# Shaping a minibinder against UPF0178 protein GXY16_08815

The target is UPF0178 protein GXY16_08815: MRIIVDADACPVKETIVKIAGQYHLPVIMVSSTEHLITTPGTEIVMVDNHSQSADIYIANHCQPGDIIVTQDYGLAAIVMARGANAINPFGNIYTDDNIDRLLMQRYLNQKARKAREKTSRTSPRTREDNNRFEFGLNKLINTIDSTV

The starting binder is: DLELERAFRAVMRILDIFEEIFGPRASRLINRMRRFFRRAYAHDRRELAQIDDPEERQRRVRASMEVWIENLEETLRYLIKAFLFNSDDDDNQ

This is the structural model for those sequences.
Amino acid sequence: MRIIVDADACPVKETIVKIAGQYHLPVIMVSSTEHLITTPGTEIVMVDNHSQSADIYIANHCQPGDIIVTQDYGLAAIVMARGANAINPFGNIYTDDNIDRLLMQRYLNQKARKAREKTSRTSPRTREDNNRFEFGLNKLINTIDSTV
Amino acid sequence: DLELERAFRAVMRILDIFEEIFGPRASRLINRMRRFFRRAYAHDRRELAQIDDPEERQRRVRASMEVWIENLEETLRYLIKAFLFNSDDDDNQ
Repeated sequence: MRIIVDADACPVKETIVKIAGQYHLPVIMVSSTEHLITTPGTEIVMVDNHSQSADIYIANHCQPGDIIVTQDYGLAAIVMARGANAINPFGNIYTDDNIDRLLMQRYLNQKARKAREKTSRTSPRTREDNNRFEFGLNKLINTIDSTV
Repeated sequence: DLELERAFRAVMRILDIFEEIFGPRASRLINRMRRFFRRAYAHDRRELAQIDDPEERQRRVRASMEVWIENLEETLRYLIKAFLFNSDDDDNQ
């Protein structure tokens, strides 16, 4: 079991490293542009932005039982189809039961944007958002351990 | 409404073609996308039934079709990426 994240796009990297350390899990940080500080149990994979993006690398290298941290429903759907697990930075664990609803929510937002010029506001991350992610990641790790 | 229905049928046929091209390992993603498009079509048809203005109705139909094409393109792009990079390791028929 490994935790894999697109380091360039992830807002919860510090929480991931903390929780992974508690469970002694490898963390793979996939990055295209930045040098990340290496910590014990963390591996940095640099991808060439000419030939492969971080999401392509993750989709092709994920394994059954891996945990992918992503906001991208397309990537989540792909890694789940390969037997991996996916969680978003707000603590929502992607499942076959909820991913259809999350895709529909995205669709309605896409349509609203096309039908109107008004943009939605993004809210800053709160401490509660970080707590929810921590709870969701702990729950997912414990769920996977009980089935293996 | 007839234009939206024809577009929906075309999308579903394109997904059948994607599954034929990429084979059984794509079926889980393709079936998820079939469910998504069926739900999107059902929602949009209900929404259109509540719009009296023909110009607003046409605008909504075009917006739906544009978003459907974008989601279909995204699906194909992920299938190509996942399939092509894995095919180098696949020795089986």

Every effect described here rests on a computed assessment of a predicted interface, so neither structures nor outcomes are measured.

## Contacts along the binder's second and third helices

What happens with H43→Y, at a position on the binder's second helix where histidine rests against the target's M104 and L108? The calculation has no real preference, so the starting design remains the template, the best design so far and the base for the next candidate. Tyrosine covers the same residues, suggesting that either ring suits this greasy patch. Elsewhere, binder Y78 loses its hydrogen bond to target D72.

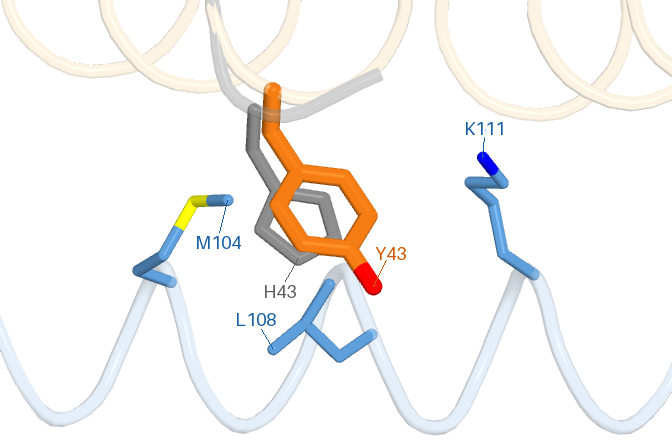
H43→Y beside target M104, L108 and K111, with the old side chain in gray, the new one in orange and target residues in blue. In every panel, a dashed line is a polar contact in that particular model; some don't hold up in repeat predictions, and the text doesn't count them.

Binder R35, on the same helix, forms a salt bridge with target D100, so how does R35→K fare? It comes out about even and is not kept. Lysine preserves the bridge and lies against D100, so the positive charge probably matters more than the group carrying it.

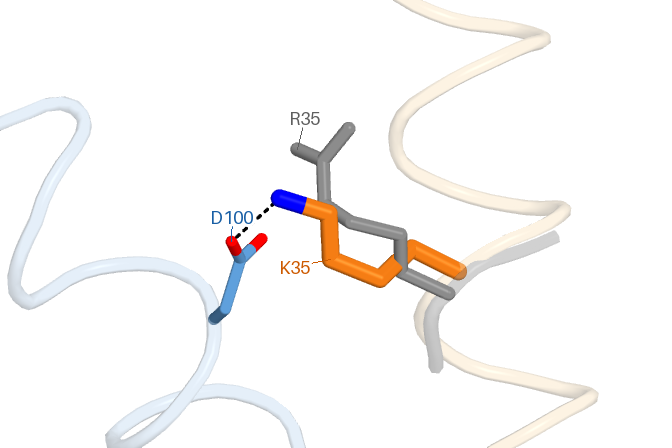
R35→K next to target D100.

On the third helix, binder K81 leans on target I56: what follows from K81→A? This mutation is favored by the calculation and enters the template. Alanine still touches I56, while binder Y78 gains contact with target D55 and binder A82 with target I78. Binder R28 stops resting on the target's A81. Removing a long, charged side chain may let the helix settle closer to a largely nonpolar surface.

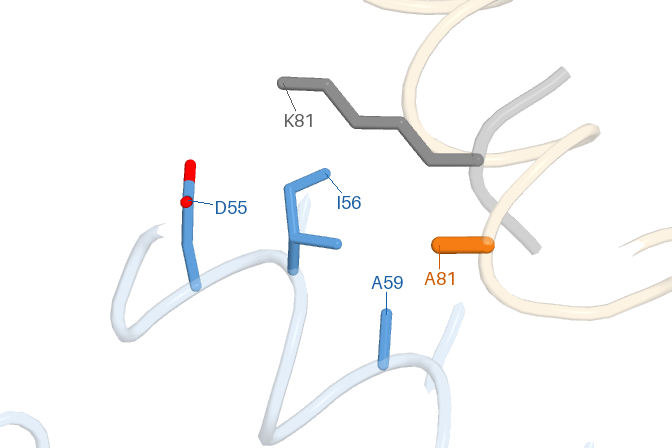
K81→A with target D55, I56 and A59.

What about W68→Y, where the third-helix tryptophan both presses on target Y107 and hydrogen-bonds to it? The result is essentially unchanged, and W68 stays. Tyrosine keeps the contact without the hydrogen bond, and binder D44 no longer packs against target K111. An aromatic neighbor for Y107 seems sufficient here.

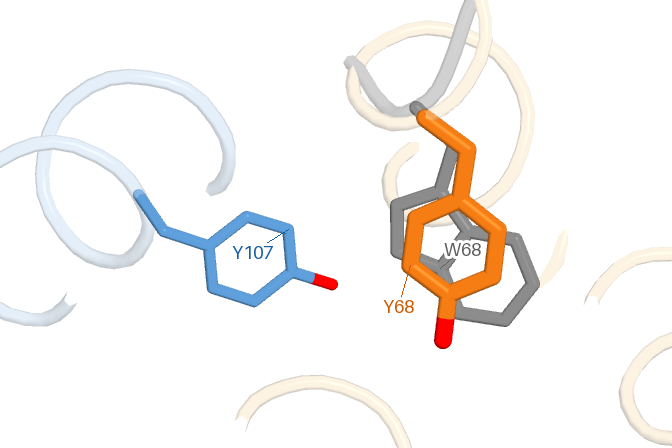
W68→Y alongside target Y107.

Binder R32, on the second helix, pairs with the target's acidic D96 and D100 and lies across I99 and L103. What does R32→K do? The calculation disfavors it, so arginine remains. Lysine holds only the bridge to D96. Unlike position 35, this site appears to use arginine's reach and broad, flat tip to span the acids while covering nonpolar surface.

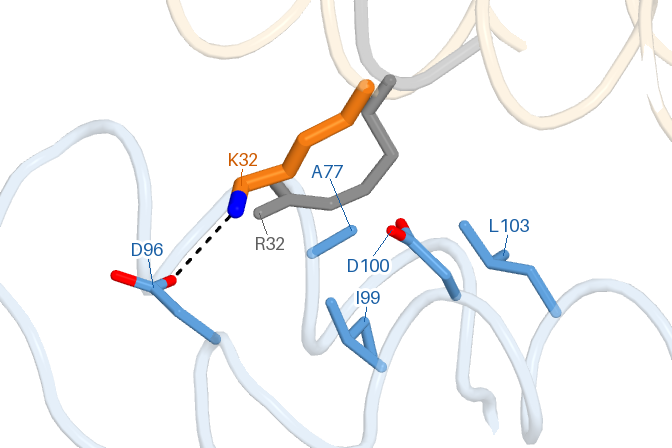
R32→K among target D96, I99, D100 and L103.

How does H43→Y + E47→Q compare, changing both the ring against target M104 and L108 and a second-helix glutamate paired with target K111? The candidate is neither favored nor disfavored, and the template stands. Tyrosine again keeps the histidine's contacts, while glutamine finds no lasting partner. The lost salt bridge looks dispensable, perhaps because binder D44 also pairs with K111.

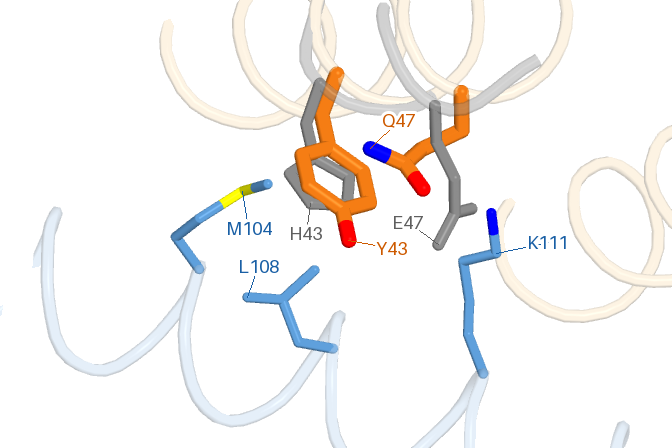
H43→Y + E47→Q near target M104, L108 and K111.

## The third helix and its charged surroundings

Binder R60 bridges to target E117 but sits near the like-charged K111, and binder E74 bridges to target R106 but sits near the like-charged D72. What comes of R60→E + E74→Y? The pair is disfavored by the calculation and set aside. E60 now bridges to K111, while Y74 hydrogen-bonds to D72 and rests against R106. The original bridges may be worth more than the relief from repulsion, although this candidate cannot separate the two mutations.

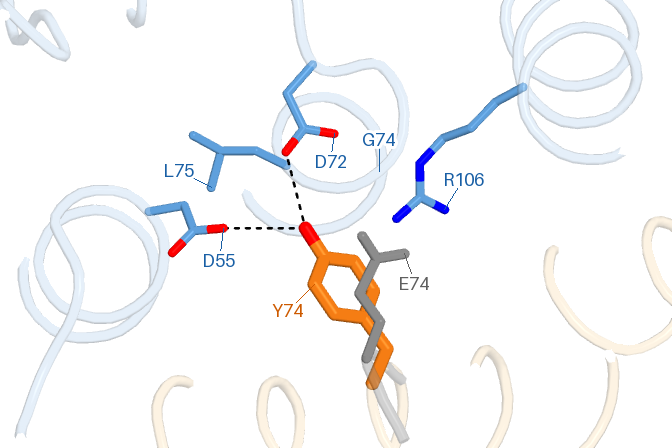
E74→Y with target D55, D72 and R106.

And Y78→H, where the binder's tyrosine hydrogen-bonds to target D55 and D72 and nestles among D55, I56, G74, L75 and I78? Histidine is disfavored, and the template keeps tyrosine. The smaller ring touches only G74 and I78 and makes neither hydrogen bond. Tyrosine probably fits because it fills a nonpolar hollow while extending a hydroxyl to the acids at its rim.

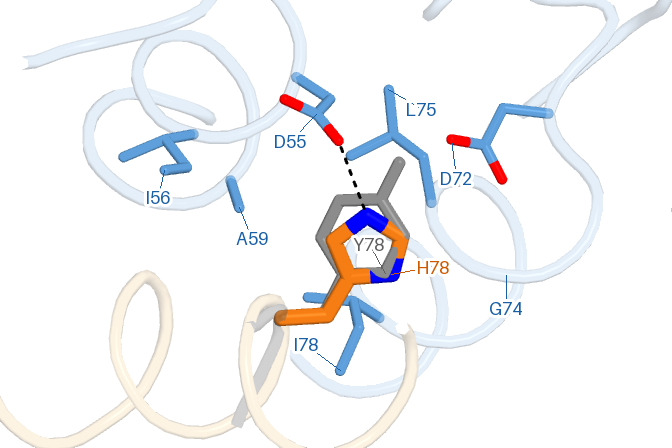
Y78→H amid target D55, I56, D72, G74, L75 and I78.

Binder V67 sits against target Y107, Q110, K111 and K114, and binder N71 hydrogen-bonds to target R106 and Q110. Where does V67→Y + N71→H land? About level with the template, so neither mutation is carried forward. Both positions keep their partners, and Y67 adds a hydrogen bond to the backbone of Q110. Binder F36 reaches target M104 and the backbone of binder A81 bonds to target N60, but binder E70 loses its bridge to target K114 and binder D44 its packing against K111. Gains and losses plausibly cancel.

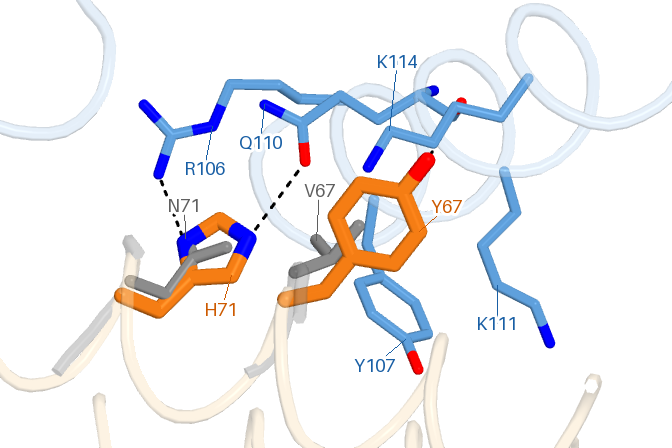
V67→Y + N71→H facing target R106, Y107, Q110, K111 and K114.

What is the effect of E47→H + A63→I, replacing the second-helix glutamate paired with target K111 and a third-helix alanine touching target K114? The calculation favors this candidate, which becomes the template. H47 has no stable contact with the target, whereas I63 spreads across K111, K114 and A115. The backbone of binder A81 also bonds to target N60. Lysines have long hydrocarbon stems, so added nonpolar packing is a reasonable explanation, but neither mutation is tested alone.

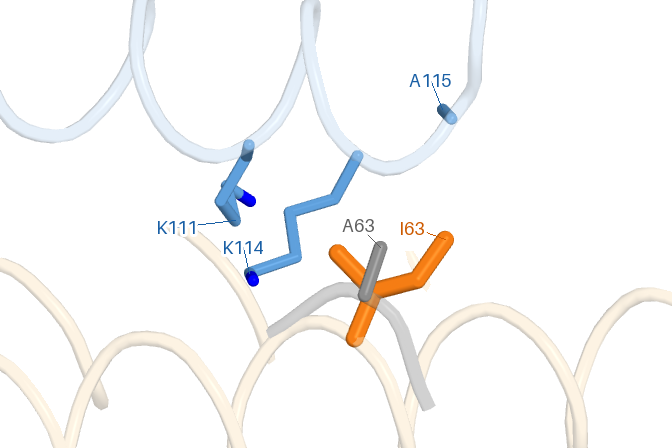
A63→I against target K111, K114 and A115.

Near the end of the third helix, binder A82 touches target I78 and R82, and the backbone of binder F85 hydrogen-bonds to target N60. How does A82→N + F85→T turn out? It is strongly disfavored by the calculation and dropped. N82 contacts and hydrogen-bonds to R82, and its backbone bonds to N60, which T85 merely grazes. Binder Y78 gains target A59 but loses its bond to D72, while binder L29 and D44 lose packing against target A77 and K111, respectively. Asparagine and threonine are relatively poor helix formers and may unsettle this end, though the contacts alone do not explain so large a fall.

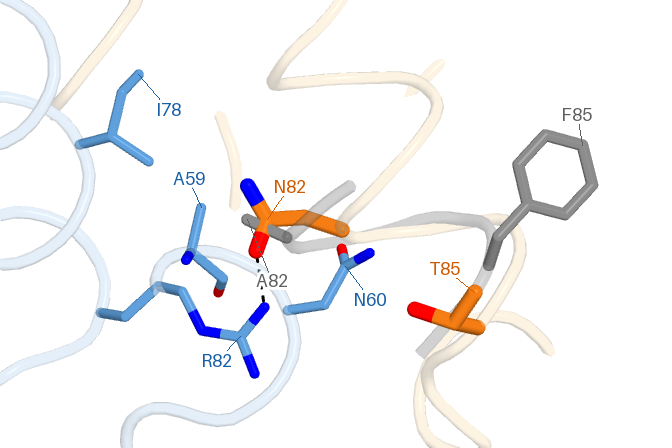
A82→N + F85→T with target A59, N60, I78 and R82.

## The center and flanks of the binding face

Binder A40, on the second helix, lies against target Y107, so what does A40→Y bring? The calculation disfavors it by a wide margin, and alanine stays. Tyrosine reaches M104 as well as Y107, but its neighbors shift. Binder R32 loses target D100 and L103, and binder F36 gives up Y107 while gaining D100. The likely reason is crowding, with a large ring displacing side chains that were already well seated.

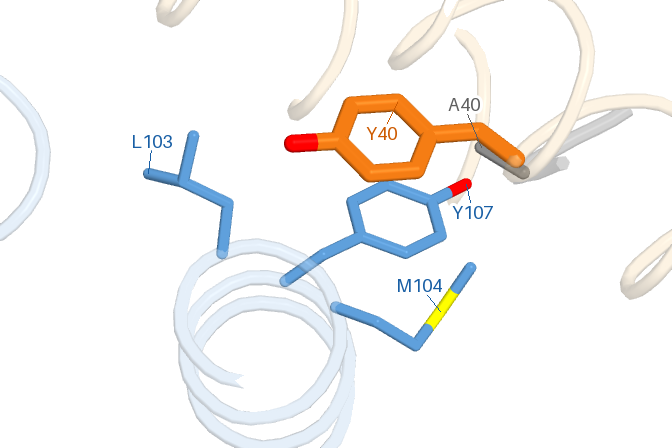
A40→Y beside target L103, M104 and Y107.

What if the charge is reversed with E74→K, where the binder's glutamate pairs with target R106 close to the acidic D72? The calculation is indifferent, leaving E74 in the template. Lysine bridges to target D55 and D72 instead, while binder R77 loses its own bridge to D55 and binder A81 its contact with target I56. This looks like an even exchange on a surface offering both charges.

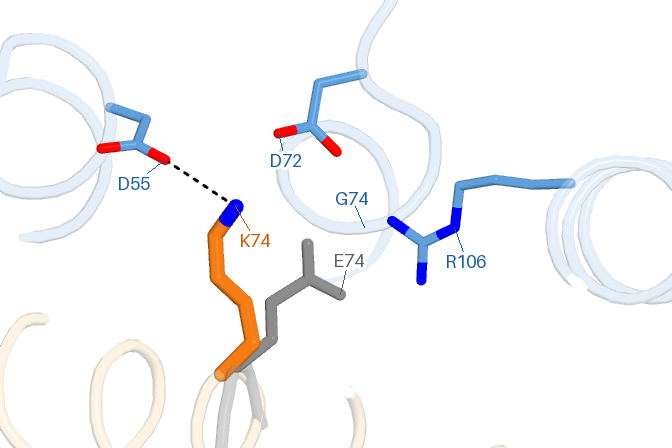
E74→K among target D55, D72, G74 and R106.

How does R60→Y fare, at the third-helix arginine that bridges to target E117? It is disfavored and left behind. Tyrosine leans on target K111 and hydrogen-bonds to it, and binder S64 bonds to K111 too. However, the E117 bridge disappears, along with binder D44's packing against K111 and binder A81's backbone bond to target N60. Both candidates that remove R60 fall behind, which suggests that its pairing with E117 is useful.

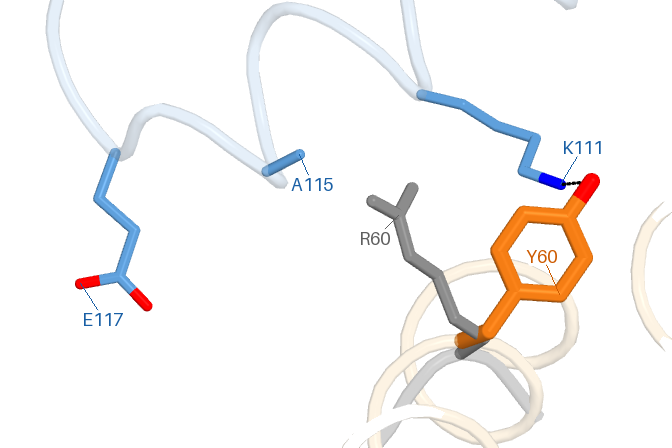
R60→Y near target K111, A115 and E117.

Binder L29, on the second helix, touches target A77 and I78: what does L29→Y change? Tyrosine is favored by the calculation and joins the template. It keeps those contacts and extends to the target's A81. Binder N86 gains a hydrogen bond to target R82, while binder R77 loses its bridge to target D55 and binder Y78 its bond to target D72. The broader ring probably covers this nonpolar patch more fully, with the target's small alanines leaving it room.

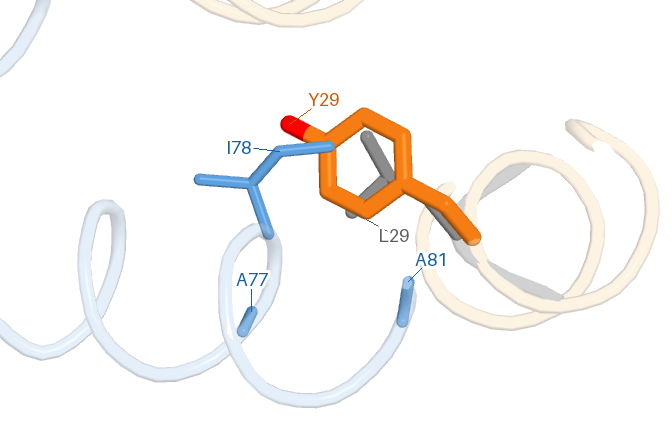
L29→Y against target A77, I78 and A81.

## The interface as a whole

The best design carries L29→Y + E47→H + A63→I + K81→A. It is strongly favored over the start, and its interface is predicted with confidence.

Its sequence is: DLELERAFRAVMRILDIFEEIFGPRASRYINRMRRFFRRAYAHDRRHLAQIDDPEERQRRVRISMEVWIENLEETLRYLIAAFLFNSDDDDNQ

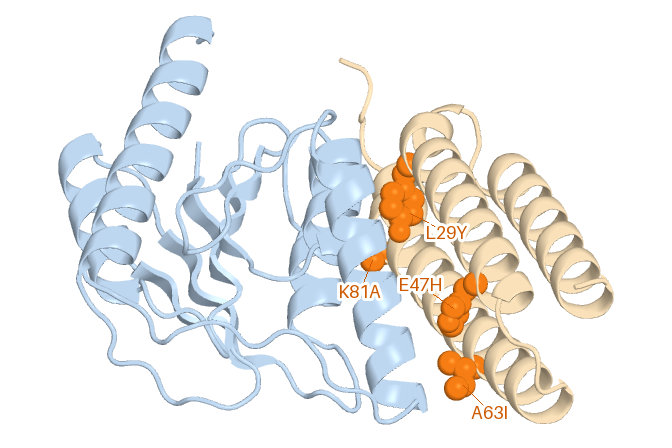
The final complex, with the target in pale blue, the binder in pale orange and side chains that differ from the start as orange spheres.

The predictions favor a binder whose second and third helices cover the target's nonpolar patches and meet the charges around them. Tyrosines at binder positions 29 and 78 suit the surface around target I78. Arginine at 32 spans target D96 and D100, and arginine at 60 reaches target E117. Binder F36, D44, V67 and W68 surround target Y107, while I63, favored together with H47, lies along the target's lysines. Binder positions 35, 43, 68 and 74 each tolerate an alternative.

Small residues matter too, with alanine preferred at binder positions 40 and 81. The predictions argue against bulk at 40, lysine at 32, histidine at 78, removing R60, and the polar pair at 82 and 85. Extra hydrogen bonds alone do not promise tighter predicted binding, since each must be weighed against the contacts lost around it.